A nanobody against a MarR-type helix-turn-helix protein

The surface this nanobody covers is a highly charged patch of helices and connecting loops, with glutamates and aspartates lying close to arginines and lysines. It belongs to an HTH MarR-type domain-containing protein from Actinomycetota. All the structures and outcomes described here are computed, and none has been measured at the bench.

The target sequence is: MTEDELVAGWRDLLSRYHHTWCALDKALRDGHELGASEFEVLDHLAESPCDKPALRMQELGASVHLSQSALSRVVARMEAEGLVSRAMCATDRRGIYVELTEDGRKRHAEAIATHRSVLAAKLA

The starting nanobody is: QVQLVESGGGLVQAEGSLRLSCLVSGDLLSTNAVGWYRQAPGKQREFVARINKLGKPFYADSVRGRFTISKDNSKKTLYLQMGSLQPEDTAVYYCRLKADEAYWGQGTQVTVSS

The predicted pose of the binder on its target:
Amino acid sequence: MTEDELVAGWRDLLSRYHHTWCALDKALRDGHELGASEFEVLDHLAESPCDKPALRMQELGASVHLSQSALSRVVARMEAEGLVSRAMCATDRRGIYVELTEDGRKRHAEAIATHRSVLAAKLA
Amino acid sequence: QVQLVESGGGLVQAEGSLRLSCLVSGDLLSTNAVGWYRQAPGKQREFVARINKLGKPFYADSVRGRFTISKDNSKKTLYLQMGSLQPEDTAVYYCRLKADEAYWGQGTQVTVSS
Repeated sequence: MTEDELVAGWRDLLSRYHHTWCALDKALRDGHELGASEFEVLDHLAESPCDKPALRMQELGASVHLSQSALSRVVARMEAEGLVSRAMCATDRRGIYVELTEDGRKRHAEAIATHRSVLAAKLA
Repeated sequence: QVQLVESGGGLVQAEGSLRLSCLVSGDLLSTNAVGWYRQAPGKQREFVARINKLGKPFYADSVRGRFTISKDNSKKTLYLQMGSLQPEDTAVYYCRLKADEAYWGQGTQVTVSS
């Protein structure tokens, strides 16, 4: 692969990412009052294993590709809207974890079809 | 600048009906998601119903089939028609508008007696 081909491939990836992200953000805001980052938080929490849909802030940040400061702002807005809550783990004092509330679970369930439809239109 | 004024609360017997109104300033009702939340004593505020920016209604499971959300853009008013009311519906009901930020009204008390 030439250097020119590598750069062209990278720019194609950036373009597809940007257009897909903007489409997700618009559809989710219009239909569900969620930003694309907020939906990613809900989606990863809903996928977390089993009994408690919860993730530590570090794990969540890695999964949604946000810095801890950016994630903290997103989580704060979502907590103020009642979609998630933060808690300190009594047995793990290294971090705060984020868990899905009942309202958060329901908002995720209503929005998931919108999210997947946009992905299908943009990436399939 | 954003003003939301609820009215229509009061005391009603179980199985009764009430209609709540929320007057919304400016042209904000037609361009933003709007809805109703409620807070019972000692409980957190909970979602009741909303209309998204595309005009589609959503309801909490506890009220689906009994409550109807609607709006009239010409009167700048959001409505909640509440039917088959139960004592568990007793709460302060809040009008909410979601633009970039969320805005809340002062609330109106609904009390359902048995």

Numbering runs sequentially along each chain and follows no antibody scheme. At the outset, the nanobody's CDR1 touches target Glu33, and its CDR2 reaches from target Asp30 and Gly31 across to Arg107 and Glu110. CDR3 meets target Glu33 and Glu81, while framework Asp61 pairs with target Lys106. Each design is made from the best one so far, the template, and compared with it. Mutations always refer to the nanobody.

The first design is A33G, in CDR1, where the alanine packs against target Glu33 (the shared number is a coincidence). It scores above the start and becomes the template. Glycine hardly contacts the glutamate, but the pose shifts: nanobody Tyr37 now packs on target Glu81, while nanobody Leu54 leaves target Asp30. Nanobody Lys53 and Arg96 also come near like charges, target Lys26 and Arg107 respectively. Removing the methyl group probably lets the nanobody settle into a better overall fit.

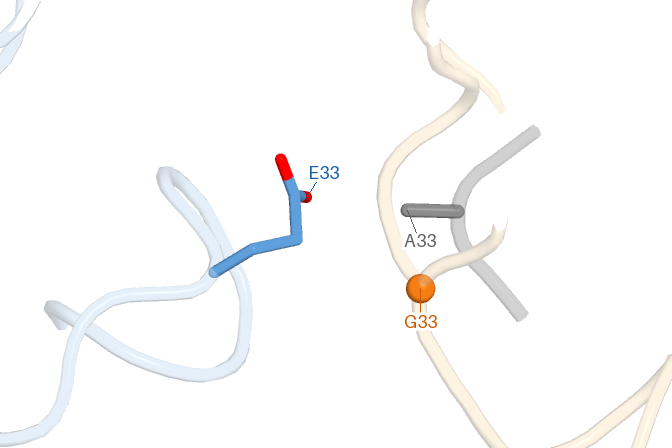
A33G beside target Glu33, with the old side chain in gray, the new one in orange and the target's residues in blue. Only one of the repeated predictions is pictured each time, with dashes for its possible hydrogen bonds; the description keeps to bonds found in a majority of the models.

F58N changes a CDR2 phenylalanine that lies against target Glu110. The predicted loss is large, and the template stays. No reliable pose emerges, so there are no new contacts to read. A short, polar amide presumably cannot replace the broad face that the ring offers to the glutamate's methylene groups.

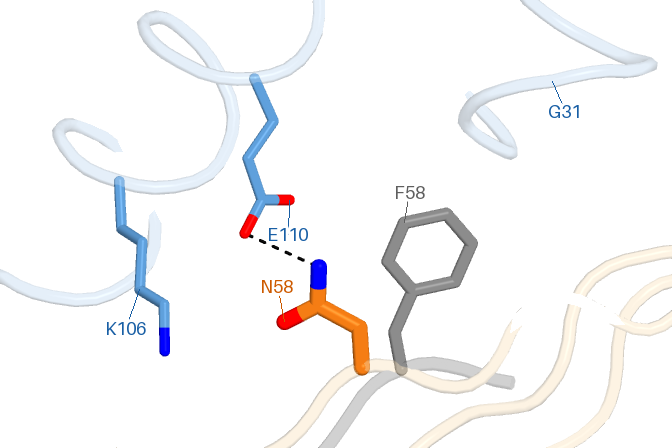
F58N with target Gly31, Lys106 and Glu110.

F58Y adds a hydroxyl to the same ring over target Glu110. This design ranks lower, and phenylalanine is kept. Tyrosine still packs on Glu110, and elsewhere nanobody Leu54 regains target Asp30, while nanobody Ala102 replaces Tyr37 against target Glu81. The ring seems to preserve the docking, but these small exchanges do not clearly explain the loss.

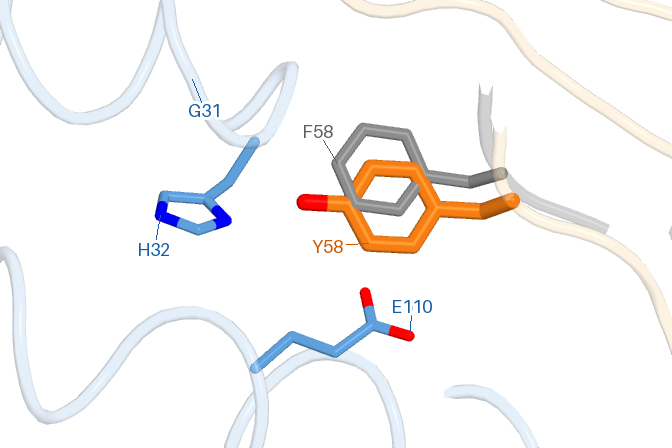
F58Y with target Gly31, His32 and Glu110.

K53R alters a CDR2 lysine that holds target Asp30 through packing, a salt bridge and a hydrogen bond between backbones, and that sits near target Lys26. It scores far below the template and is dropped. The complex can no longer be modelled with confidence. Since the charge is unchanged, the bulkier guanidinium group may be the difficulty, perhaps disturbing the close approach of the backbones.

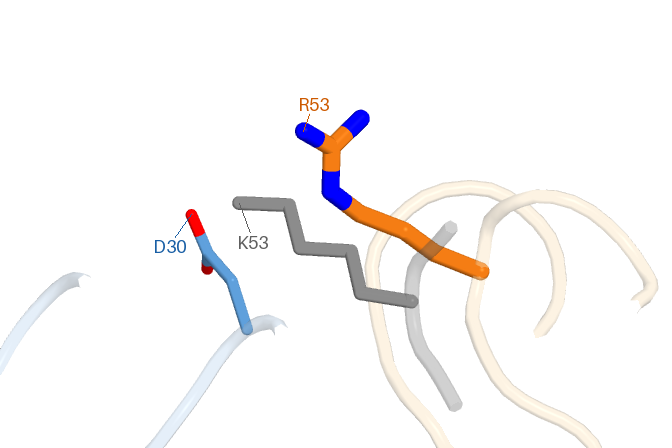
K53R overlaid on the template's pose, next to target Asp30.

K98R makes the same substitution in CDR3. In the template, this lysine bridges target Glu38 and Glu81, packs on target Glu33 and hydrogen-bonds to its backbone. The modelled interaction gets stronger, and Arg98 is carried forward. Arginine keeps all those contacts, although it lies near target Arg29 and Arg77. Nanobody Arg96 gains a salt bridge to target Glu33 and nanobody Leu54 returns to target Asp30, while nanobody Ala99 loses a backbone hydrogen bond to target Arg29. A guanidinium, with hydrogen-bond donors pointing several ways, is probably better suited to serving several acceptors at once.

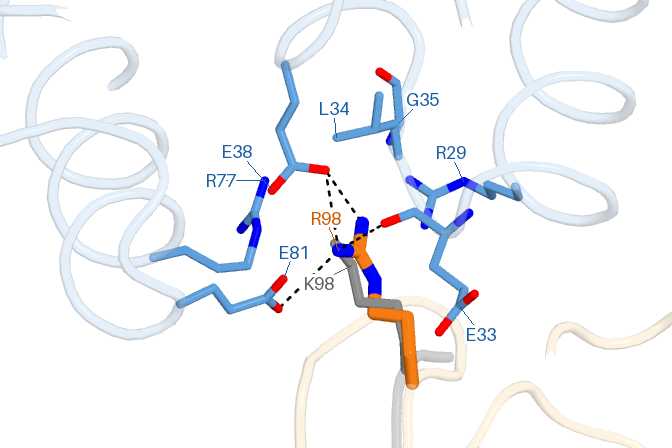
K98R among target Arg29, Glu33, Leu34, Gly35, Glu38, Arg77 and Glu81.

R50N/R98K puts that lysine back among the glutamates and also replaces CDR2 Arg50, which forms salt bridges with target Glu33 and Glu110 and packs against Glu33 and Arg107. The pair ranks much lower and is discarded. It has no dependable pose. The earlier template with Lys98 docked and differs from this design only at position 50, which points to R50N. Asparagine likely lacks both the reach and the charge to link the two glutamates.

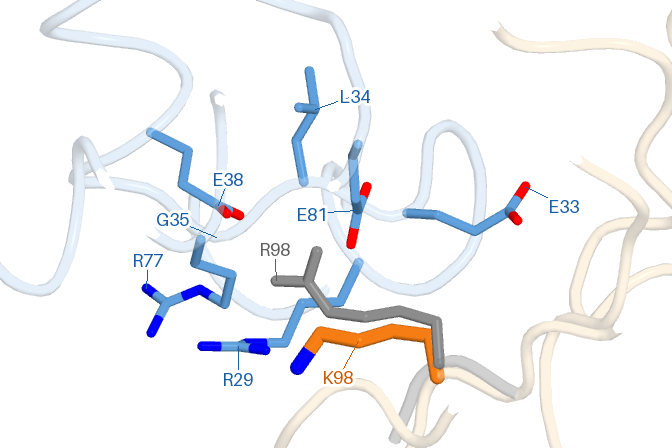
The R98K mutation overlaid on the template's pose, with target Arg29, Glu33, Leu34, Gly35, Glu38, Arg77 and Glu81.

G33D/I51A changes the CDR1 glycine and a CDR2 isoleucine, both of which only graze target Glu33. By the score it is far inferior, so neither mutation is kept. The prediction settles on no clear binding mode. Aspartate would add bulk and negative charge beside a glutamate, and alanine might loosen the support under CDR2, but the two effects cannot be separated.

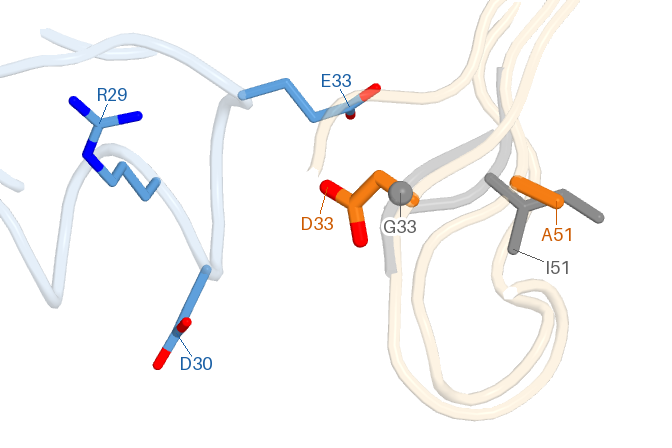
G33D/I51A overlaid on the template's pose, near target Arg29, Asp30 and Glu33.

G33S, on its own, places a small neutral side chain at the edge of target Glu33. The result is a large predicted loss, and glycine stays. Here too the docking is uncertain. Given that glycine also outscored alanine, a shortage of room is a plausible reason.

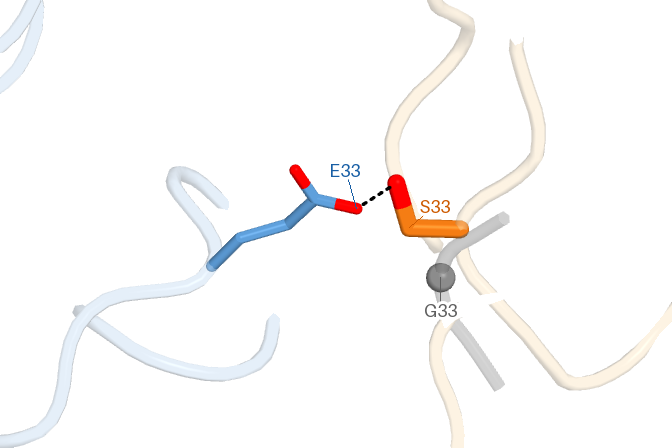
G33S next to target Glu33.

A102S changes a CDR3 alanine that makes only glancing contact with target Glu81. It ranks higher and takes over as the template. The serine hydrogen-bonds to Glu81 and packs against target Arg77. The hydroxyl appears to turn mere proximity into a useful polar contact with little added volume.

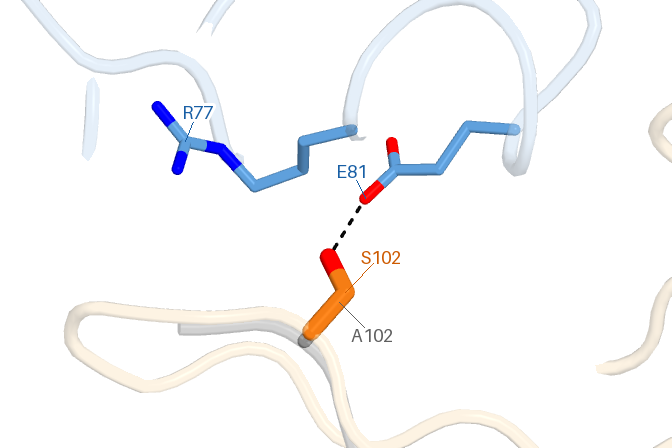
A102S with target Arg77 and Glu81.

G33V introduces a branched hydrophobic side chain where the glycine brushes target Glu33. The modelled interaction gets much weaker, and the template is unchanged. No convincing pose is found. That valine fares like serine suggests size matters more here than polarity.

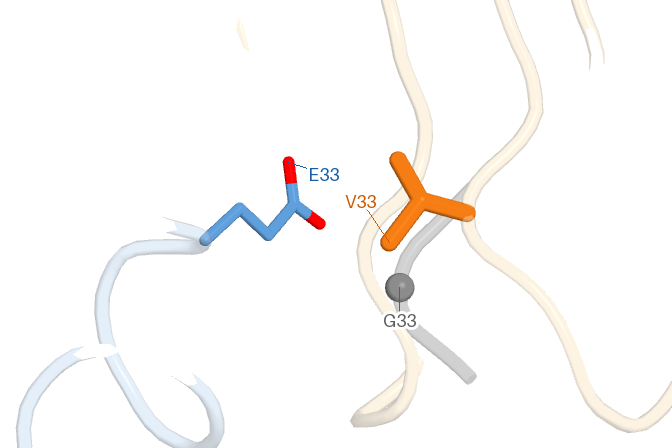
G33V beside target Glu33.

R96S shortens a CDR3 arginine that packs on target Glu33, forms a salt bridge with target Glu81 and lies close to target Arg107. This design scores well below the template and is set aside. Its placement on the target is unresolved. Serine would relieve any repulsion from Arg107, but giving up a long cation between two glutamates apparently costs more.

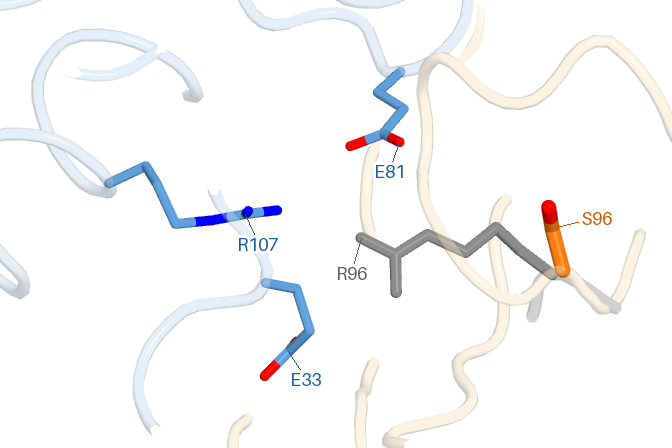
R96S overlaid on the template's pose, with target Glu33, Glu81 and Arg107.

P57L/D100E combines a change at a CDR2 proline that has no consistent target contact with one at a CDR3 aspartate that makes a backbone hydrogen bond to target Arg29. Together they give a predicted gain, and both enter the template. Leu57 likewise makes no lasting contact, whereas Glu100 forms a salt bridge with Arg29. The extra methylene plausibly brings the carboxylate within reach, though neither mutation is tested alone and replacing the proline could help indirectly.

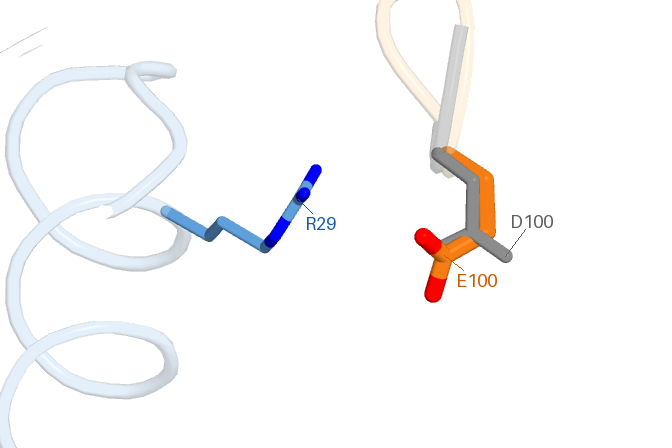
The D100E mutation with target Arg29.

N52R replaces a CDR2 asparagine that rests on target Gly31 and hydrogen-bonds to its backbone. It ranks far lower, leaving Asn52 in place. The model offers no trustworthy complex. A short amide suits a close approach to exposed main chain, and arginine is probably too long to reproduce it.

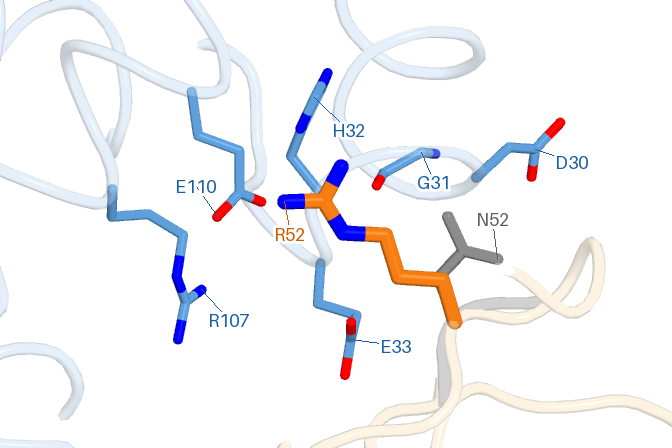
N52R overlaid on the template's pose, with target Asp30, Gly31, His32, Glu33, Arg107 and Glu110.

R96P/S102V changes two CDR3 residues: the arginine, now bridging target Glu33 and Glu81, and the serine that hydrogen-bonds to Glu81. The design is inferior by the score and is not adopted. Pro96 has no persistent target contact, and Val102 packs on target Arg77 without the hydrogen bond. Nanobody Arg45 and Trp104 pick up contacts with target Ala80, but nanobody Glu101 loses its salt bridge to Arg77 and nanobody Leu54 leaves target Asp30. The lost polar contacts could account for the decline, with neither mutation isolated. They do not explain why this design keeps a pose when R96S does not.

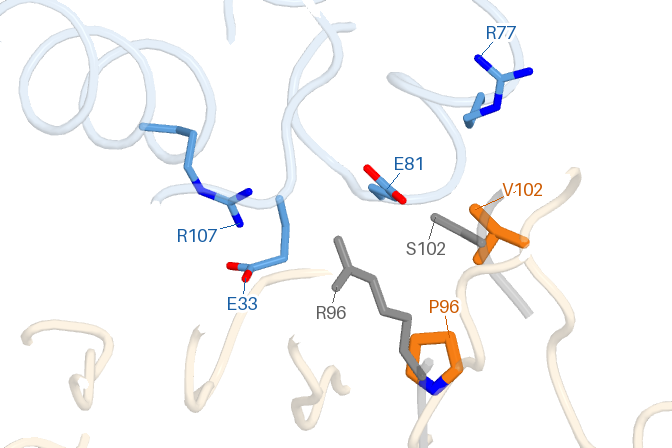
R96P/S102V with target Glu33, Arg77, Glu81 and Arg107.

E101D shortens the CDR3 glutamate that pairs with target Arg77. It scores about level with the template, which retains Glu101. Aspartate makes the same salt bridge, so this contact seems able to accommodate either length of acid.

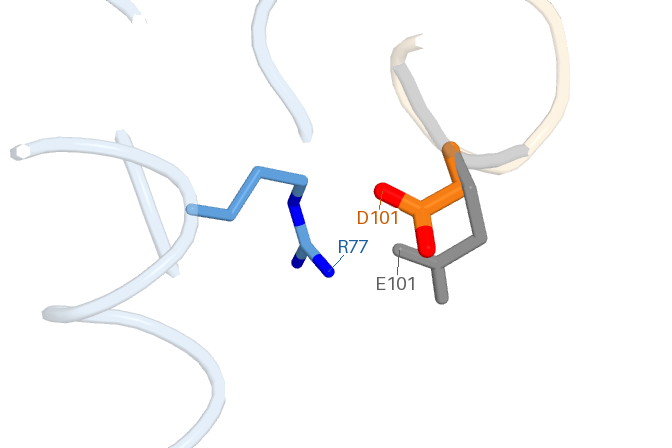
E101D with target Arg77.

N52Y puts an aromatic ring in place of the amide bonded to the backbone of target Gly31. A large predicted loss follows, and the mutation is rejected. There is no well-defined pose. As with arginine, the likely trouble is a large side chain where the two proteins lie close together.

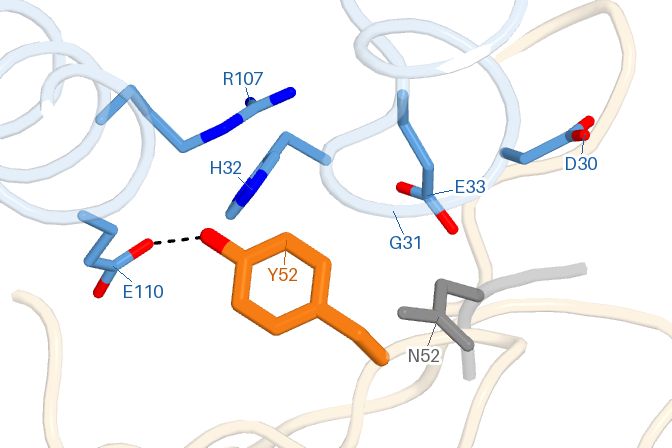
N52Y with target Asp30, Gly31, His32, Glu33, Arg107 and Glu110.

G33Y/R98T changes the glycine bordering target Glu33 and the arginine that engages target Glu33, Glu38 and Glu81. The modelled interaction becomes far weaker, so the template stands. The nanobody finds no secure position. Tyrosine would crowd a site that seems to have little room, and threonine could not keep the salt bridges; either might be enough.

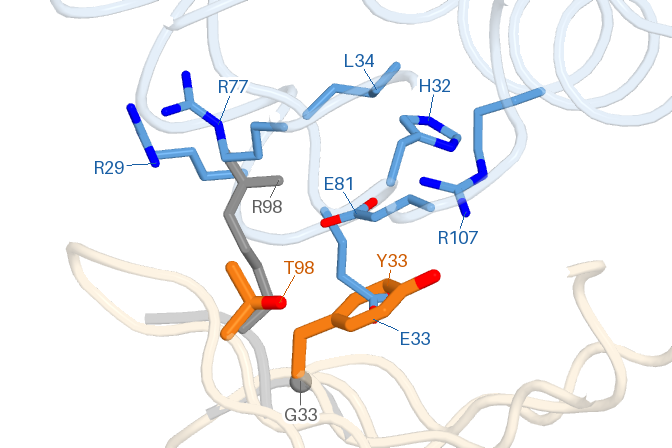
G33Y/R98T overlaid on the template's pose, with target Arg29, His32, Glu33, Leu34, Arg77, Glu81 and Arg107.

R50V swaps the arginine spanning target Glu33 and Glu110 for a short hydrophobic residue. It falls far below the template and goes no further. No pose can be assigned with confidence. Valine and asparagine differ in polarity, but both are short and uncharged, which supports the idea that this position needs a long cation.

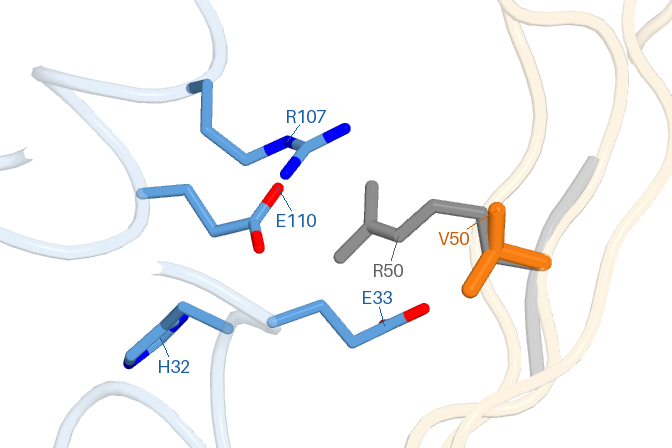
R50V overlaid on the template's pose, with target His32, Glu33, Arg107 and Glu110.

N52D/R98T turns the amide on target Gly31 into a carboxylate and removes the arginine that bridges target Glu38 and Glu81. The design ranks much lower and is not kept. Its docking is again indeterminate. Aspartate matches asparagine in size, but its side chain cannot donate a hydrogen bond and brings negative charge near target Asp30 and Glu33. With the salt bridges of Arg98 also removed, the loss cannot be assigned to one mutation.

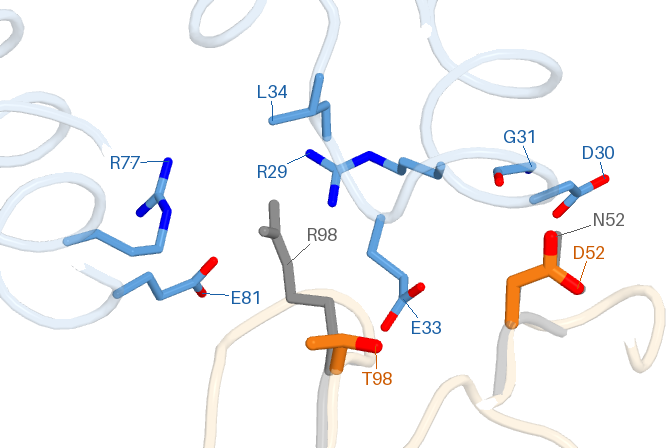
N52D/R98T overlaid on the template's pose, with target Arg29, Asp30, Gly31, Glu33, Leu34, Arg77 and Glu81.

The best design overall is the one produced by P57L/D100E, carrying A33G/P57L/K98R/D100E/A102S relative to the start. It scores far above the starting nanobody, and its interface is predicted with confidence. The framework contributes too: nanobody Tyr37 and Trp104 pack on target Glu81, Gln44 hydrogen-bonds to the backbone of target Glu79 and Val84, and Asp61 keeps its salt bridge to target Lys106.

Its sequence is: QVQLVESGGGLVQAEGSLRLSCLVSGDLLSTNGVGWYRQAPGKQREFVARINKLGKLFYADSVRGRFTISKDNSKKTLYLQMGSLQPEDTAVYYCRLRAEESYWGQGTQVTVSS

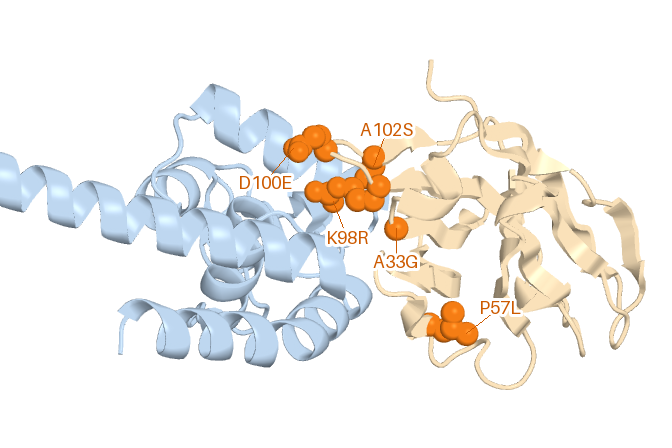
The whole final complex, with the target in pale blue, the nanobody in pale orange and the side chains that differ from the start as orange spheres.

Against this target, the predictions favor long, positively charged side chains facing the glutamates. Nanobody Arg50 links target Glu33 and Glu110, Arg96 links Glu33 and Glu81, and Arg98 links Glu38 and Glu81. The choice of cation depends on the site, since arginine is preferred at nanobody position 98 but lysine at 53, against target Asp30. Around this core, the favored CDR3 offers acids to the target's arginines, with Glu100 for Arg29 and either glutamate or aspartate at 101 for Arg77, followed by a small hydrogen-bond donor, Ser102, for target Glu81.

Elsewhere the predictions favor a close fit: glycine at nanobody position 33, a compact asparagine at 52 against the backbone of target Gly31, and phenylalanine at 58 over target Glu110. The changes to avoid are adding a side chain at 33, enlarging 52 or 53, removing the ring at 58 or giving it a hydroxyl, and trading the central arginines for short, neutral residues.